Q: These are the two chains, each numbered sequentially. What is the target, and where does the binder sit?
Target: MVVNSFDLYLANRLQEKGQTTLDALALKTKKSVATIRRSIQTLNQYFKPSKQFVITEAKIISNMRYRDLITMIQNLNLTDFSTTATERLNYLVCLCVLQQTVNLSQMYDELAVSQSTKKKDRGTFLTILAQKKLTLTSLPGKGVTITGNEWALRTWACEYLMEIIEIDE
Starting binder: MTKEERKELYRELAMKIFEMGSKTKSKKGKKIAVKFLIDIKPVAGKSKNLNKERVKEVLEIAEESIKNA

Computed backbone of the complex, before any changes:
């Protein structure tokens, strides 16, 4: 099982409230109770028993500290998190800003995506990058980099990393 | 805390972690910084309960992880 962004949102809400019901959570998130249960099962794989979310009599109880949640997130492997093409591109952009070149083959191995996904990503990446007048450039022996306007590249990284999407109550 | 103050608090948090990634010489540390920033969005960037205490906890964990890479 792999953690996704909804799972992490759910974990944060449970950590904040300490206790809620499956029905209340399903209503708030607009997800089925079955989806909520699967998300909790997935999350609990990453916590020791004393920090796990507990379901009893249709209540969900959390005793973890915020620090416990952040420590779990810090310890997630790249293979433990499901990524979309957009997330993989944003990851690549941010790495290029920080370290100039990225070993793309190694990046995809660490993300555990298929070769067909890697090939599809390349077309998608080039299309999106071209809209911002950026391109992927191969540097033999070093990896890939993103070339074009440096300001556009840094602006993209800043906007992505600092974007805040409000969560309804 | 107002919505705008919370947004600015998160931007400060994100920038500090990004700077940690920029300053480290470790390629693994840079990957940790970027990965961490992506993963904390649901629990910090989208959280109505973000405050200075929570930011401090995130920064402490990020700093230790990047230093140890």
């Amino acid at each position: 099982m792999v953690v996704n962004s909804f799972d992490l949102y759910l974990a944060n809400r449970l950590q904040e409230k300490g206790q809620t019901t499956l029905d209340a959570l399903a209503l708030k998130t607009k997800k089925s109770v079955a989806t909520i249960r699967r998300s909790i099962q997935t999350l609990n794989q990453y916590f020791k028993p004393s920090k796990q979310f507990v379901i009893t009599e249709a209540k969900i109880i959390s005793n973890m500290r915020y620090r416990d949640l952040i420590t779990m997130i810090q310890n997630l492997n790249l293979t433990d998190f499901s990524t979309t093409a957009t997330e993989r591109l944003n990851y690549l952009v941010c790495l290029c800003v920080l370290q100039q070149t990225v070993n793309l083959s190694q990046m995809y191995d660490e993300l555990a995506v298929s070769q067909s996904t890697k090939k599809k990503d390349r077309g998608t990446f080039l299309t999106i990058l071209a809209q911002k007048k950026l391109t992927l450039t191969s540097l033999p022996g070093k990896g890939v980099t993103i070339t074009g306007n440096e300001w556009a590249l840094r602006t993209w990284a800043c906007e992505y990393l600092m974007e805040i999407i409000e969560i309804d109550e | 805390m107002t919505k705008e103050e919370r947004k600015e608090l998160y931007r400060e948090l994100a920038m500090k972690i990004f700077e940690m990634g920029s300053k480290t010489k470790s390629k693994k540390g840079k990957k940790i910084a970027v990965k961490f920033l992506i993963d904390i969005k649901p629990v910090a960037g989208k959280s109505k309960n973000l405050n200075k205490e929570r930011v401090k906890e995130v920064l402490e964990i990020a700093e230790e992880s990047i230093k140890n890479a």

A: The target is an Mga helix-turn-helix domain-containing protein from Enterococcaceae, possibly shown as a single domain. The modelled site is mostly helical. It combines greasy residues, such as the target's Leu8, Ile70, Leu98 and Leu161, with acidic ones, such as Glu16 and Glu110, and ends in a tail containing Glu166, Asp168 and Glu169. The binder is a 69-residue minibinder with three helices. Its helix 1 lies near the target's C-terminal end, helix 2 crosses the centre, and helix 3 faces the target's Tyr66 to Gln74. All structures and binding outcomes here are calculated; none has been measured.

Q: The first candidate changes helix 3 of the binder: Arg54→Leu. What happens?

A: Predicted binding is greatly reduced, so the parent stays as it is. In the parent, Arg54 forms a salt bridge with the target's Glu16, hydrogen-bonds to Gln15 and packs against Tyr66. Leucine has no charge to offer Glu16, which probably contributes to the loss. The variant's own placement is too uncertain to read new contacts from.

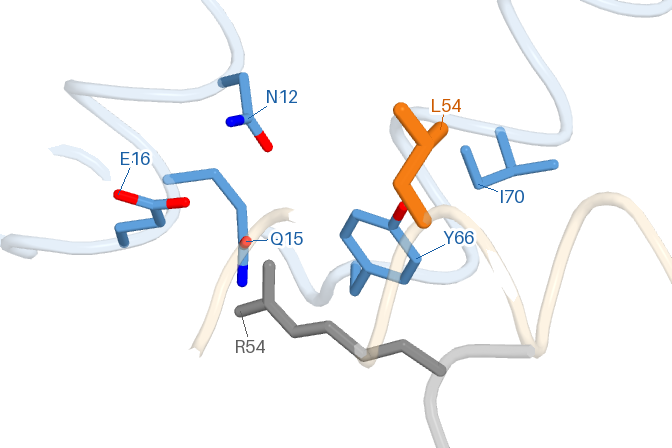
Arg54→Leu laid onto the earlier design's pose, with the old side chain gray, the new one orange, and the target's Asn12, Gln15, Glu16, Tyr66 and Ile70 blue. Only one of the repeated predictions is pictured each time, with dashes for its possible hydrogen bonds; the discussion ignores those that don't recur across predictions.

Q: Next is a small residue on helix 2: Ala44→Trp. Does the larger side chain matter?

A: Predicted binding is unchanged, and the parent is kept. Ala44 only grazes the target's Tyr66, whereas Trp44 hydrogen-bonds to it. Elsewhere, binder Val43 loses its backbone hydrogen bond to Tyr66 and its packing on Leu69, while Lys27 gains contact with Gln99. The new contact may simply be offset by those losses.

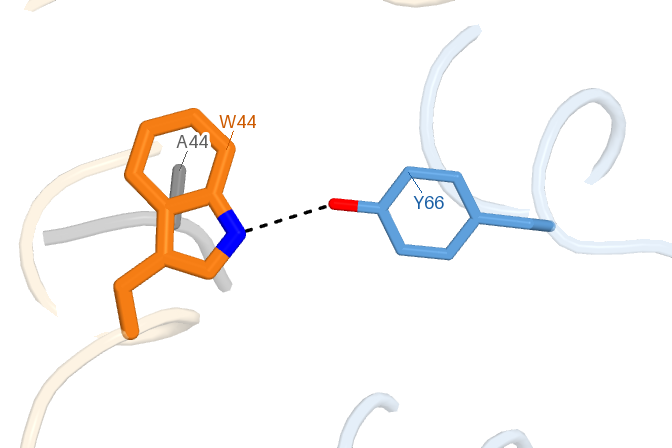
Ala44→Trp beside the target's Tyr66.

Q: One position earlier, the candidate is Val43→Pro. How does helix 2 take it?

A: Badly, in the model: predicted binding is greatly reduced and the mutation is dropped. Val43 packs among the target's Leu8, Asn12, Leu69 and Ile73, and its backbone hydrogen-bonds to Tyr66. Proline lacks the backbone N-H of other residues and tends to disrupt helices, a likely reason for the loss. No reliable pose shows where Pro43 would go.

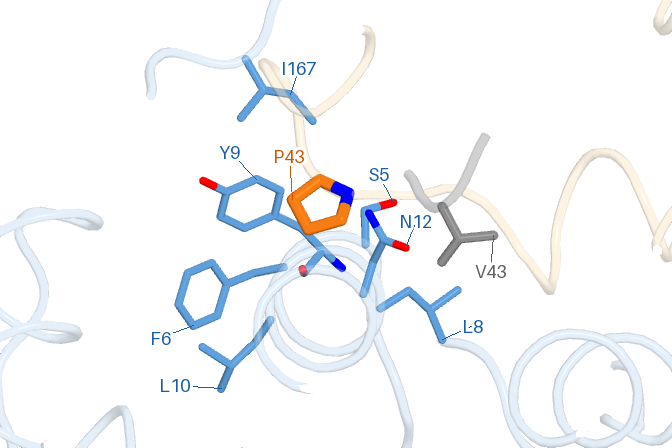
Val43→Pro laid onto the earlier design's pose, with the target's Ser5, Phe6, Leu8, Tyr9, Leu10, Asn12 and Ile167.

Q: On helix 1, the candidate is Tyr10→Glu. What does the acid do there?

A: Predicted binding is greatly reduced, so Tyr10 remains in the parent. Tyr10 packs on the target's Met162 and Ile164; Glu10 leaves both and rests against Ile165 instead. A charged side chain is probably a poor match for this greasy patch. Binder Lys35 gains contacts with Ile73 and Leu76, but they don't rescue the candidate.

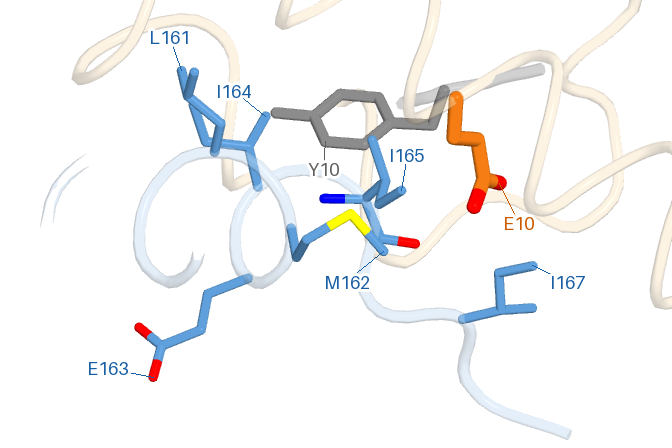
Tyr10→Glu near the target's Leu161, Met162, Glu163, Ile164, Ile165 and Ile167.

Q: Back on helix 2, the candidate is Phe36→Ile. Is one hydrophobic residue as good as another?

A: Not here: predicted binding is reduced, and Phe36 stays. The phenylalanine packs on the target's Ile70, Ile73 and Gln74, while Ile36 holds no steady contact with the target. Isoleucine is smaller and has no aromatic ring, so it probably fills this spot less well.

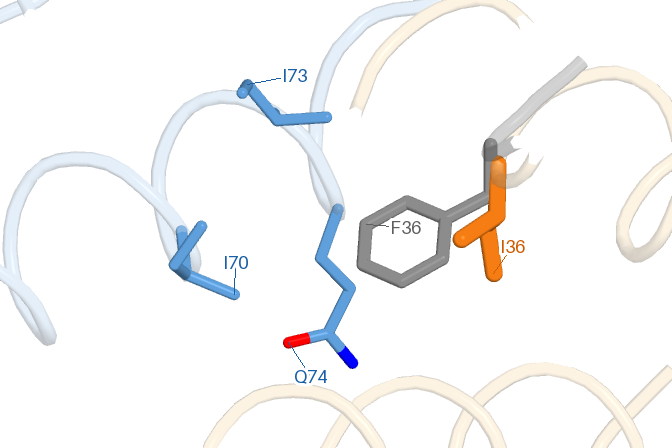
Phe36→Ile near the target's Ile70, Ile73 and Gln74.

Q: In the loop before helix 3, the candidate is Asn49→Lys. What changes?

A: Predicted binding is improved, and this candidate becomes the new parent. Asn49 hydrogen-bonds to the target's Glu16 and packs on it. Lys49 still packs there, with its side chain now hydrogen-bonding to Glu16's backbone. A positive charge beside an acidic residue is a plausible reason for the gain. Binder Lys46 also picks up contact with Tyr9, although Val43 loses its contacts with Tyr66 and Leu69.

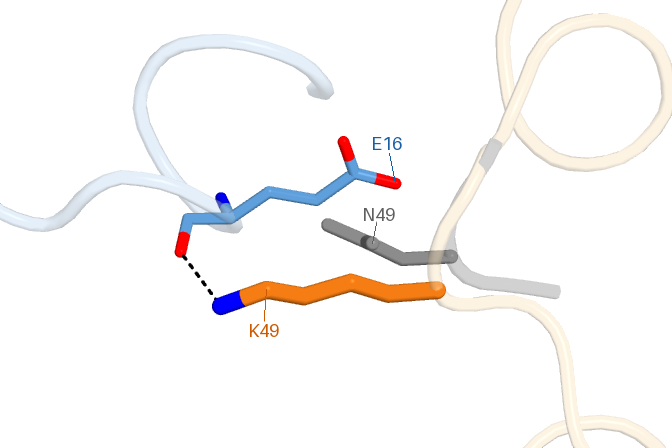
Asn49→Lys beside the target's Glu16.

Q: With Lys49 in the parent, the next candidate is Lys27→Gln, at the start of helix 2. Any effect?

A: Predicted binding is unchanged, and the parent keeps Lys27. That lysine only brushes the target's Gln99. Gln27 packs on it, and its backbone forms a hydrogen bond there. This contact at the edge of the site seems to add little.

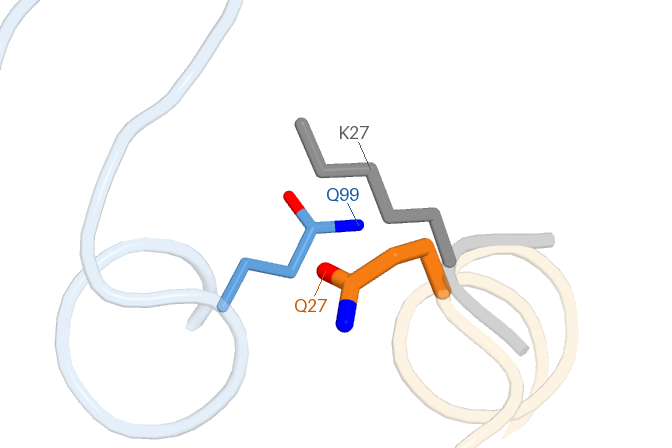
Lys27→Gln beside the target's Gln99.

Q: On helix 1, the candidate is Ala14→His. What does the larger side chain reach?

A: It reaches the target's Leu161, and predicted binding is improved; His14 joins Lys49 in the parent. Ala14 lies close to Leu161 and Met162 but hardly touches them. The histidine's extra size probably helps it pack. The gain comes despite lost contacts elsewhere, including binder Met15 with Met162 and Phe36 with Ile73.

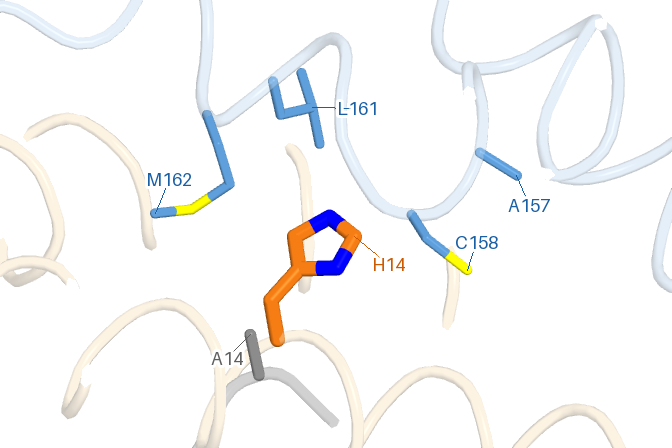
Ala14→His near the target's Ala157, Cys158, Leu161 and Met162.

Q: In the loop after helix 2, the candidate is Lys46→Ile. Does a greasy residue suit it?

A: Predicted binding is reduced, so Lys46 stays. The contacts don't explain why: Ile46 keeps the lysine's packing on the target's Tyr9 and adds Ile167, and binder Lys3 regains a salt bridge with Glu166.

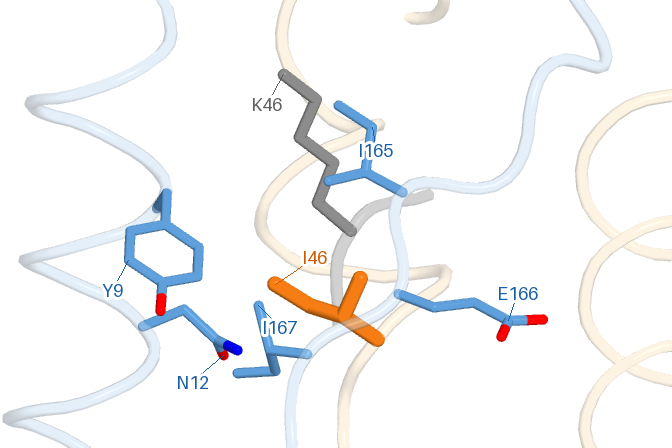
Lys46→Ile near the target's Tyr9, Asn12, Ile165, Glu166 and Ile167.

Q: Now three mutations arrive together: Arg6→Leu and Ser22→Ala on helix 1, and Lys41→Ile on helix 2. How does the set do?

A: Predicted binding is greatly reduced, and none of the three is kept. Leu6 gains packing on the target's Ile167, where Arg6 has no steady contact. Ala22, like Ser22, scarcely meets Leu98. Ile41 trades Ile164 for Leu161. Meanwhile, binder His14 gives up Leu161 and Lys31 gives up Leu95. The set can't show which mutation does the damage.

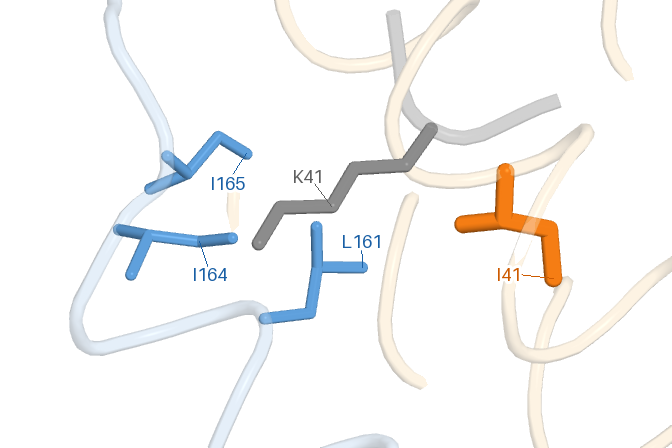
Lys41→Ile near the target's Leu161, Ile164 and Ile165.

Q: Another set of three: Phe36→Trp and Asp39→Leu on helix 2, with Lys48→Glu in the following loop. What is the result?

A: Predicted binding is improved, and all three enter the parent. Trp36 keeps Phe36's contacts with the target's Ile70 and Gln74 and adds Ile73. Leu39 packs on Leu8, Ile73, Leu76 and Phe81, where Asp39 reaches only Ile73 and Phe81. Glu48 leaves Asp168 and Glu169 for a salt bridge with Arg13, though it also sits near the like-charged Glu16. Better greasy packing may contribute, but the set alone can't assign credit.

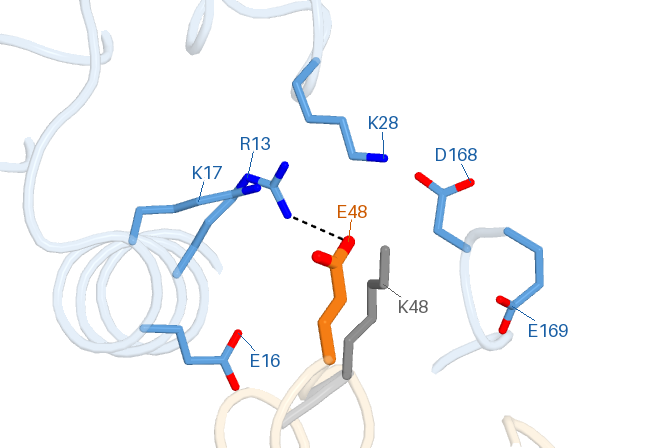
Lys48→Glu near the target's Arg13, Glu16, Lys17, Lys28, Asp168 and Glu169.

Q: On helix 3, the candidate is Ile61→Leu. Does the swap in shape matter?

A: Predicted binding is unchanged, and Ile61 stays. Both residues pack on the target's Ile70 and Gln74. Leu61 exchanges Arg67 for Thr71, and its backbone hydrogen-bonds to Gln74. The two side chains are similar in size and greasiness, which fits the result.

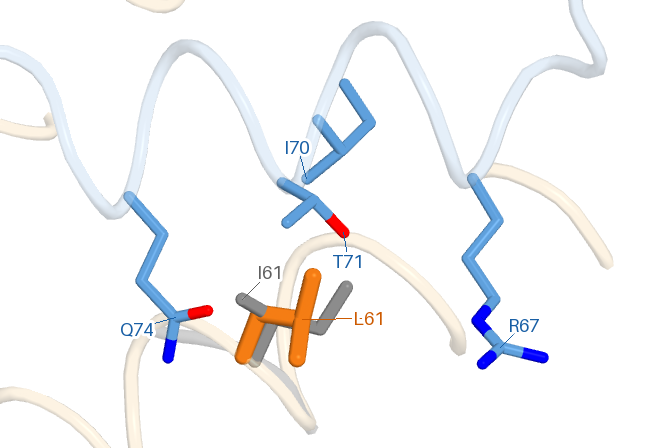
Ile61→Leu near the target's Arg67, Ile70, Thr71 and Gln74.

Q: The next candidate reverses one recent mutation: Glu48→Lys. Is the acid needed?

A: Apparently not: predicted binding is unchanged, and the parent keeps Glu48. Lys48 gives up the salt bridge with the target's Arg13 and the backbone hydrogen bond to Glu16, and lies near the like-charged Lys28. It also removes the acid from beside Glu16, so gains and losses may balance. The earlier three-part improvement therefore doesn't seem to depend on Glu48.

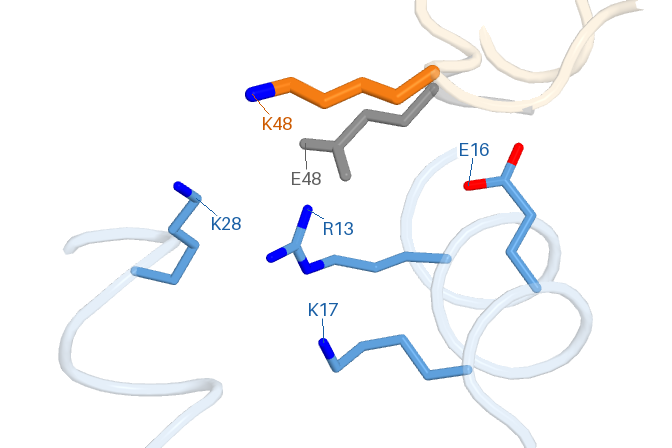
Glu48→Lys near the target's Arg13, Glu16, Lys17 and Lys28.

Q: Position 14 returns with His14→Lys. Is histidine special?

A: Predicted binding is unchanged, so the parent keeps histidine without it looking essential. His14 packs on the target's Leu161, while Lys14 makes only light contact with Leu161, Met162 and nearby tail residues, including Glu166. Its positive charge near those acids may make up for the weaker packing.

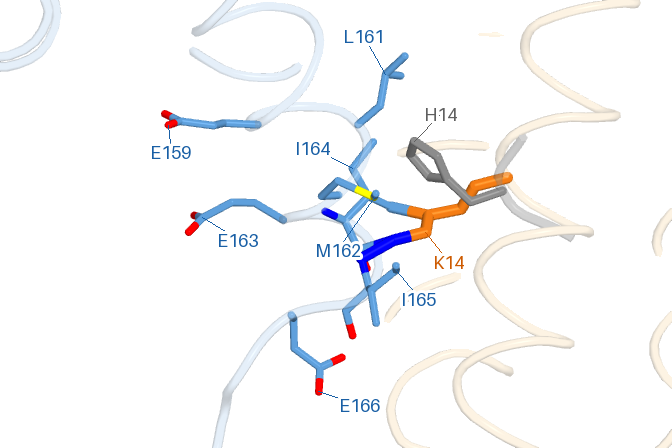
His14→Lys near the target's Glu159, Leu161, Met162, Glu163, Ile164, Ile165 and Glu166.

Q: Three helix 2 mutations come next: Lys31→Ile, Lys41→Phe and Pro42→Glu. What do they do together?

A: Predicted binding is unchanged, and the parent stands. Ile31 loses the salt bridge with the target's Glu110. Phe41 keeps Leu161 and adds Ile165, but loses the side-chain hydrogen bond to Tyr160's backbone. Glu42 still packs on Ser5, Leu8 and Tyr9, though near the like-charged Glu87. Individual effects could be cancelling out, and the set can't separate them.

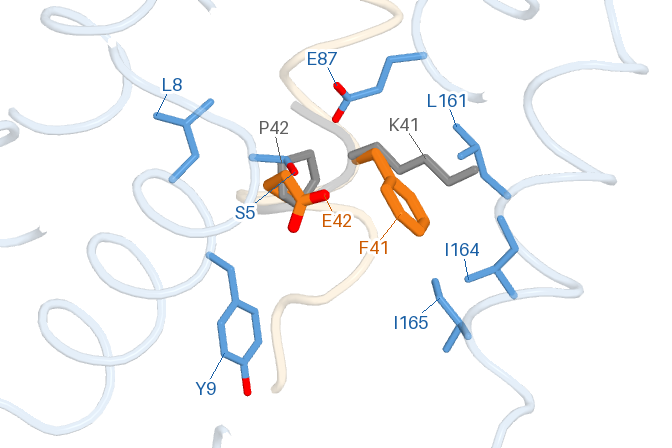
Pro42→Glu and Lys41→Phe near the target's Ser5, Leu8, Tyr9, Glu87, Leu161, Ile164 and Ile165.

Q: Position 61 again, now with a smaller, more polar residue: Ile61→Thr. Does it hold?

A: It does: predicted binding is unchanged, though the parent keeps Ile61. Thr61 still packs on the target's Ile70 and Gln74 but loses Arg67. Binder Glu64 gains a hydrogen bond to Gln74, which may compensate.

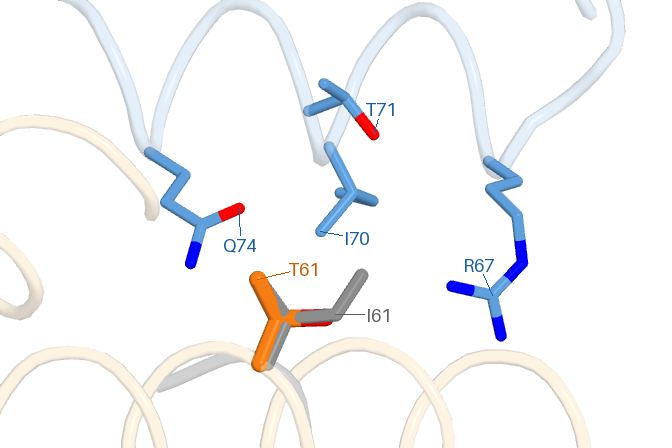
Ile61→Thr near the target's Arg67, Ile70, Thr71 and Gln74.

Q: The next set is Lys41→Ile on helix 2, with Arg54→Lys and Ile61→Ala on helix 3. How does it compare?

A: Predicted binding is unchanged, and no mutation is carried forward. Lys54 keeps the salt bridge with the target's Glu16 and the packing on Tyr66, losing only the hydrogen bond to Gln15. Ile41 keeps Leu161 but not the bond to Tyr160's backbone, and Ala61 barely meets Ile70 and Gln74. Retaining the positive charge at 54 may help the set hold up.

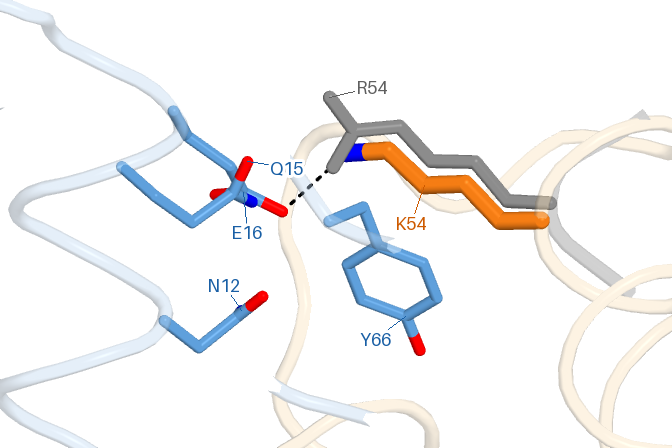
Arg54→Lys near the target's Asn12, Gln15, Glu16 and Tyr66.

Q: Finally, Arg54→Leu is repeated in the current parent. Does the new background change the answer?

A: Predicted binding is reduced again, though less severely than in the starting design, and Arg54 stays. This time the pose is readable: Leu54 keeps its packing on the target's Tyr66 but loses Gln15 and the salt bridge with Glu16. Losing that charge pairing is the likely cost.

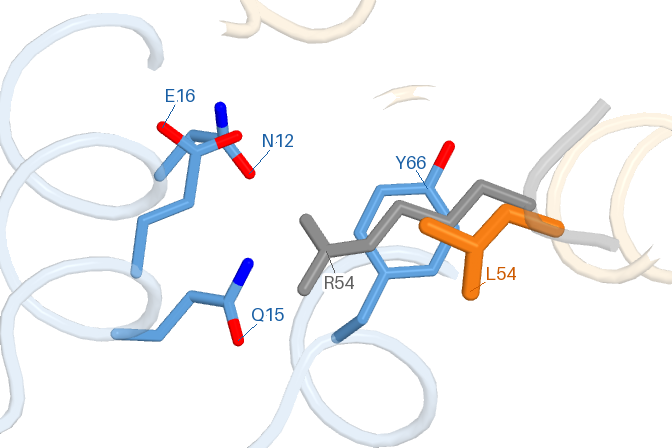
Arg54→Leu near the target's Asn12, Gln15, Glu16 and Tyr66.

Q: Which design ends up best?

A: It is the parent carrying Ala14→His, Phe36→Trp, Asp39→Leu, Lys48→Glu and Asn49→Lys. Its predicted binding is greatly improved over the starting design, and its modelled interface is confident. Whether it binds in reality is unknown.
Best design: MTKEERKELYRELHMKIFEMGSKTKSKKGKKIAVKWLILIKPVAGKSEKLNKERVKEVLEIAEESIKNA

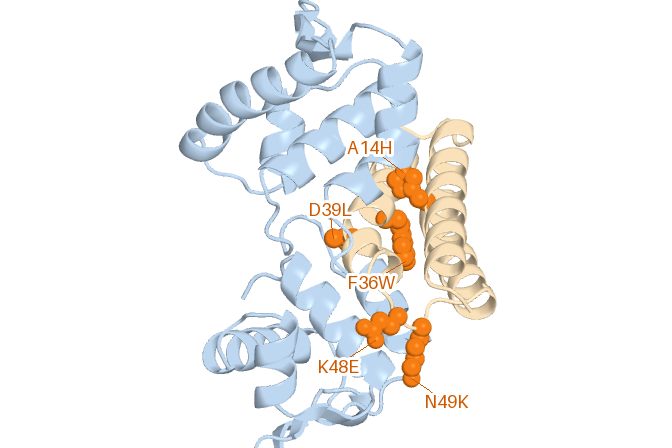
The whole final complex, with the target pale blue, the binder pale orange, and the side chains that differ from the start shown as orange spheres.

Q: What, then, does this target want from a binder?

A: The predictions favor a greasy helix 2 centre flanked by positive charge. At 36, they favor a large aromatic: phenylalanine outperforms isoleucine, and tryptophan belongs to an improved set. Leucine at 39 arrives in that same set, so its own share is unproven. Val43 packs at the core, where proline is to be avoided.

Near the target's Glu16, the predictions favor lysine at 49 and a positive residue at 54. Arginine is the safest choice at 54; lysine is tolerated within a set, while leucine fails twice. On helix 1, tyrosine at 10 suits the greasy patch around Met162 and Ile164, and glutamate does not. At 14, histidine improves on alanine, and lysine does as well as histidine. Lysine is preferred to isoleucine at 46, for reasons the contacts leave open.

Other positions are more forgiving. Position 61 accepts isoleucine, leucine or threonine, and 48 accepts either charge. Changes at 31, 41 and 42 are tolerated in one set, but that doesn't clear each of them individually. More contacts alone are a poor guide: the additions at 27 and 44 bring no predicted gain.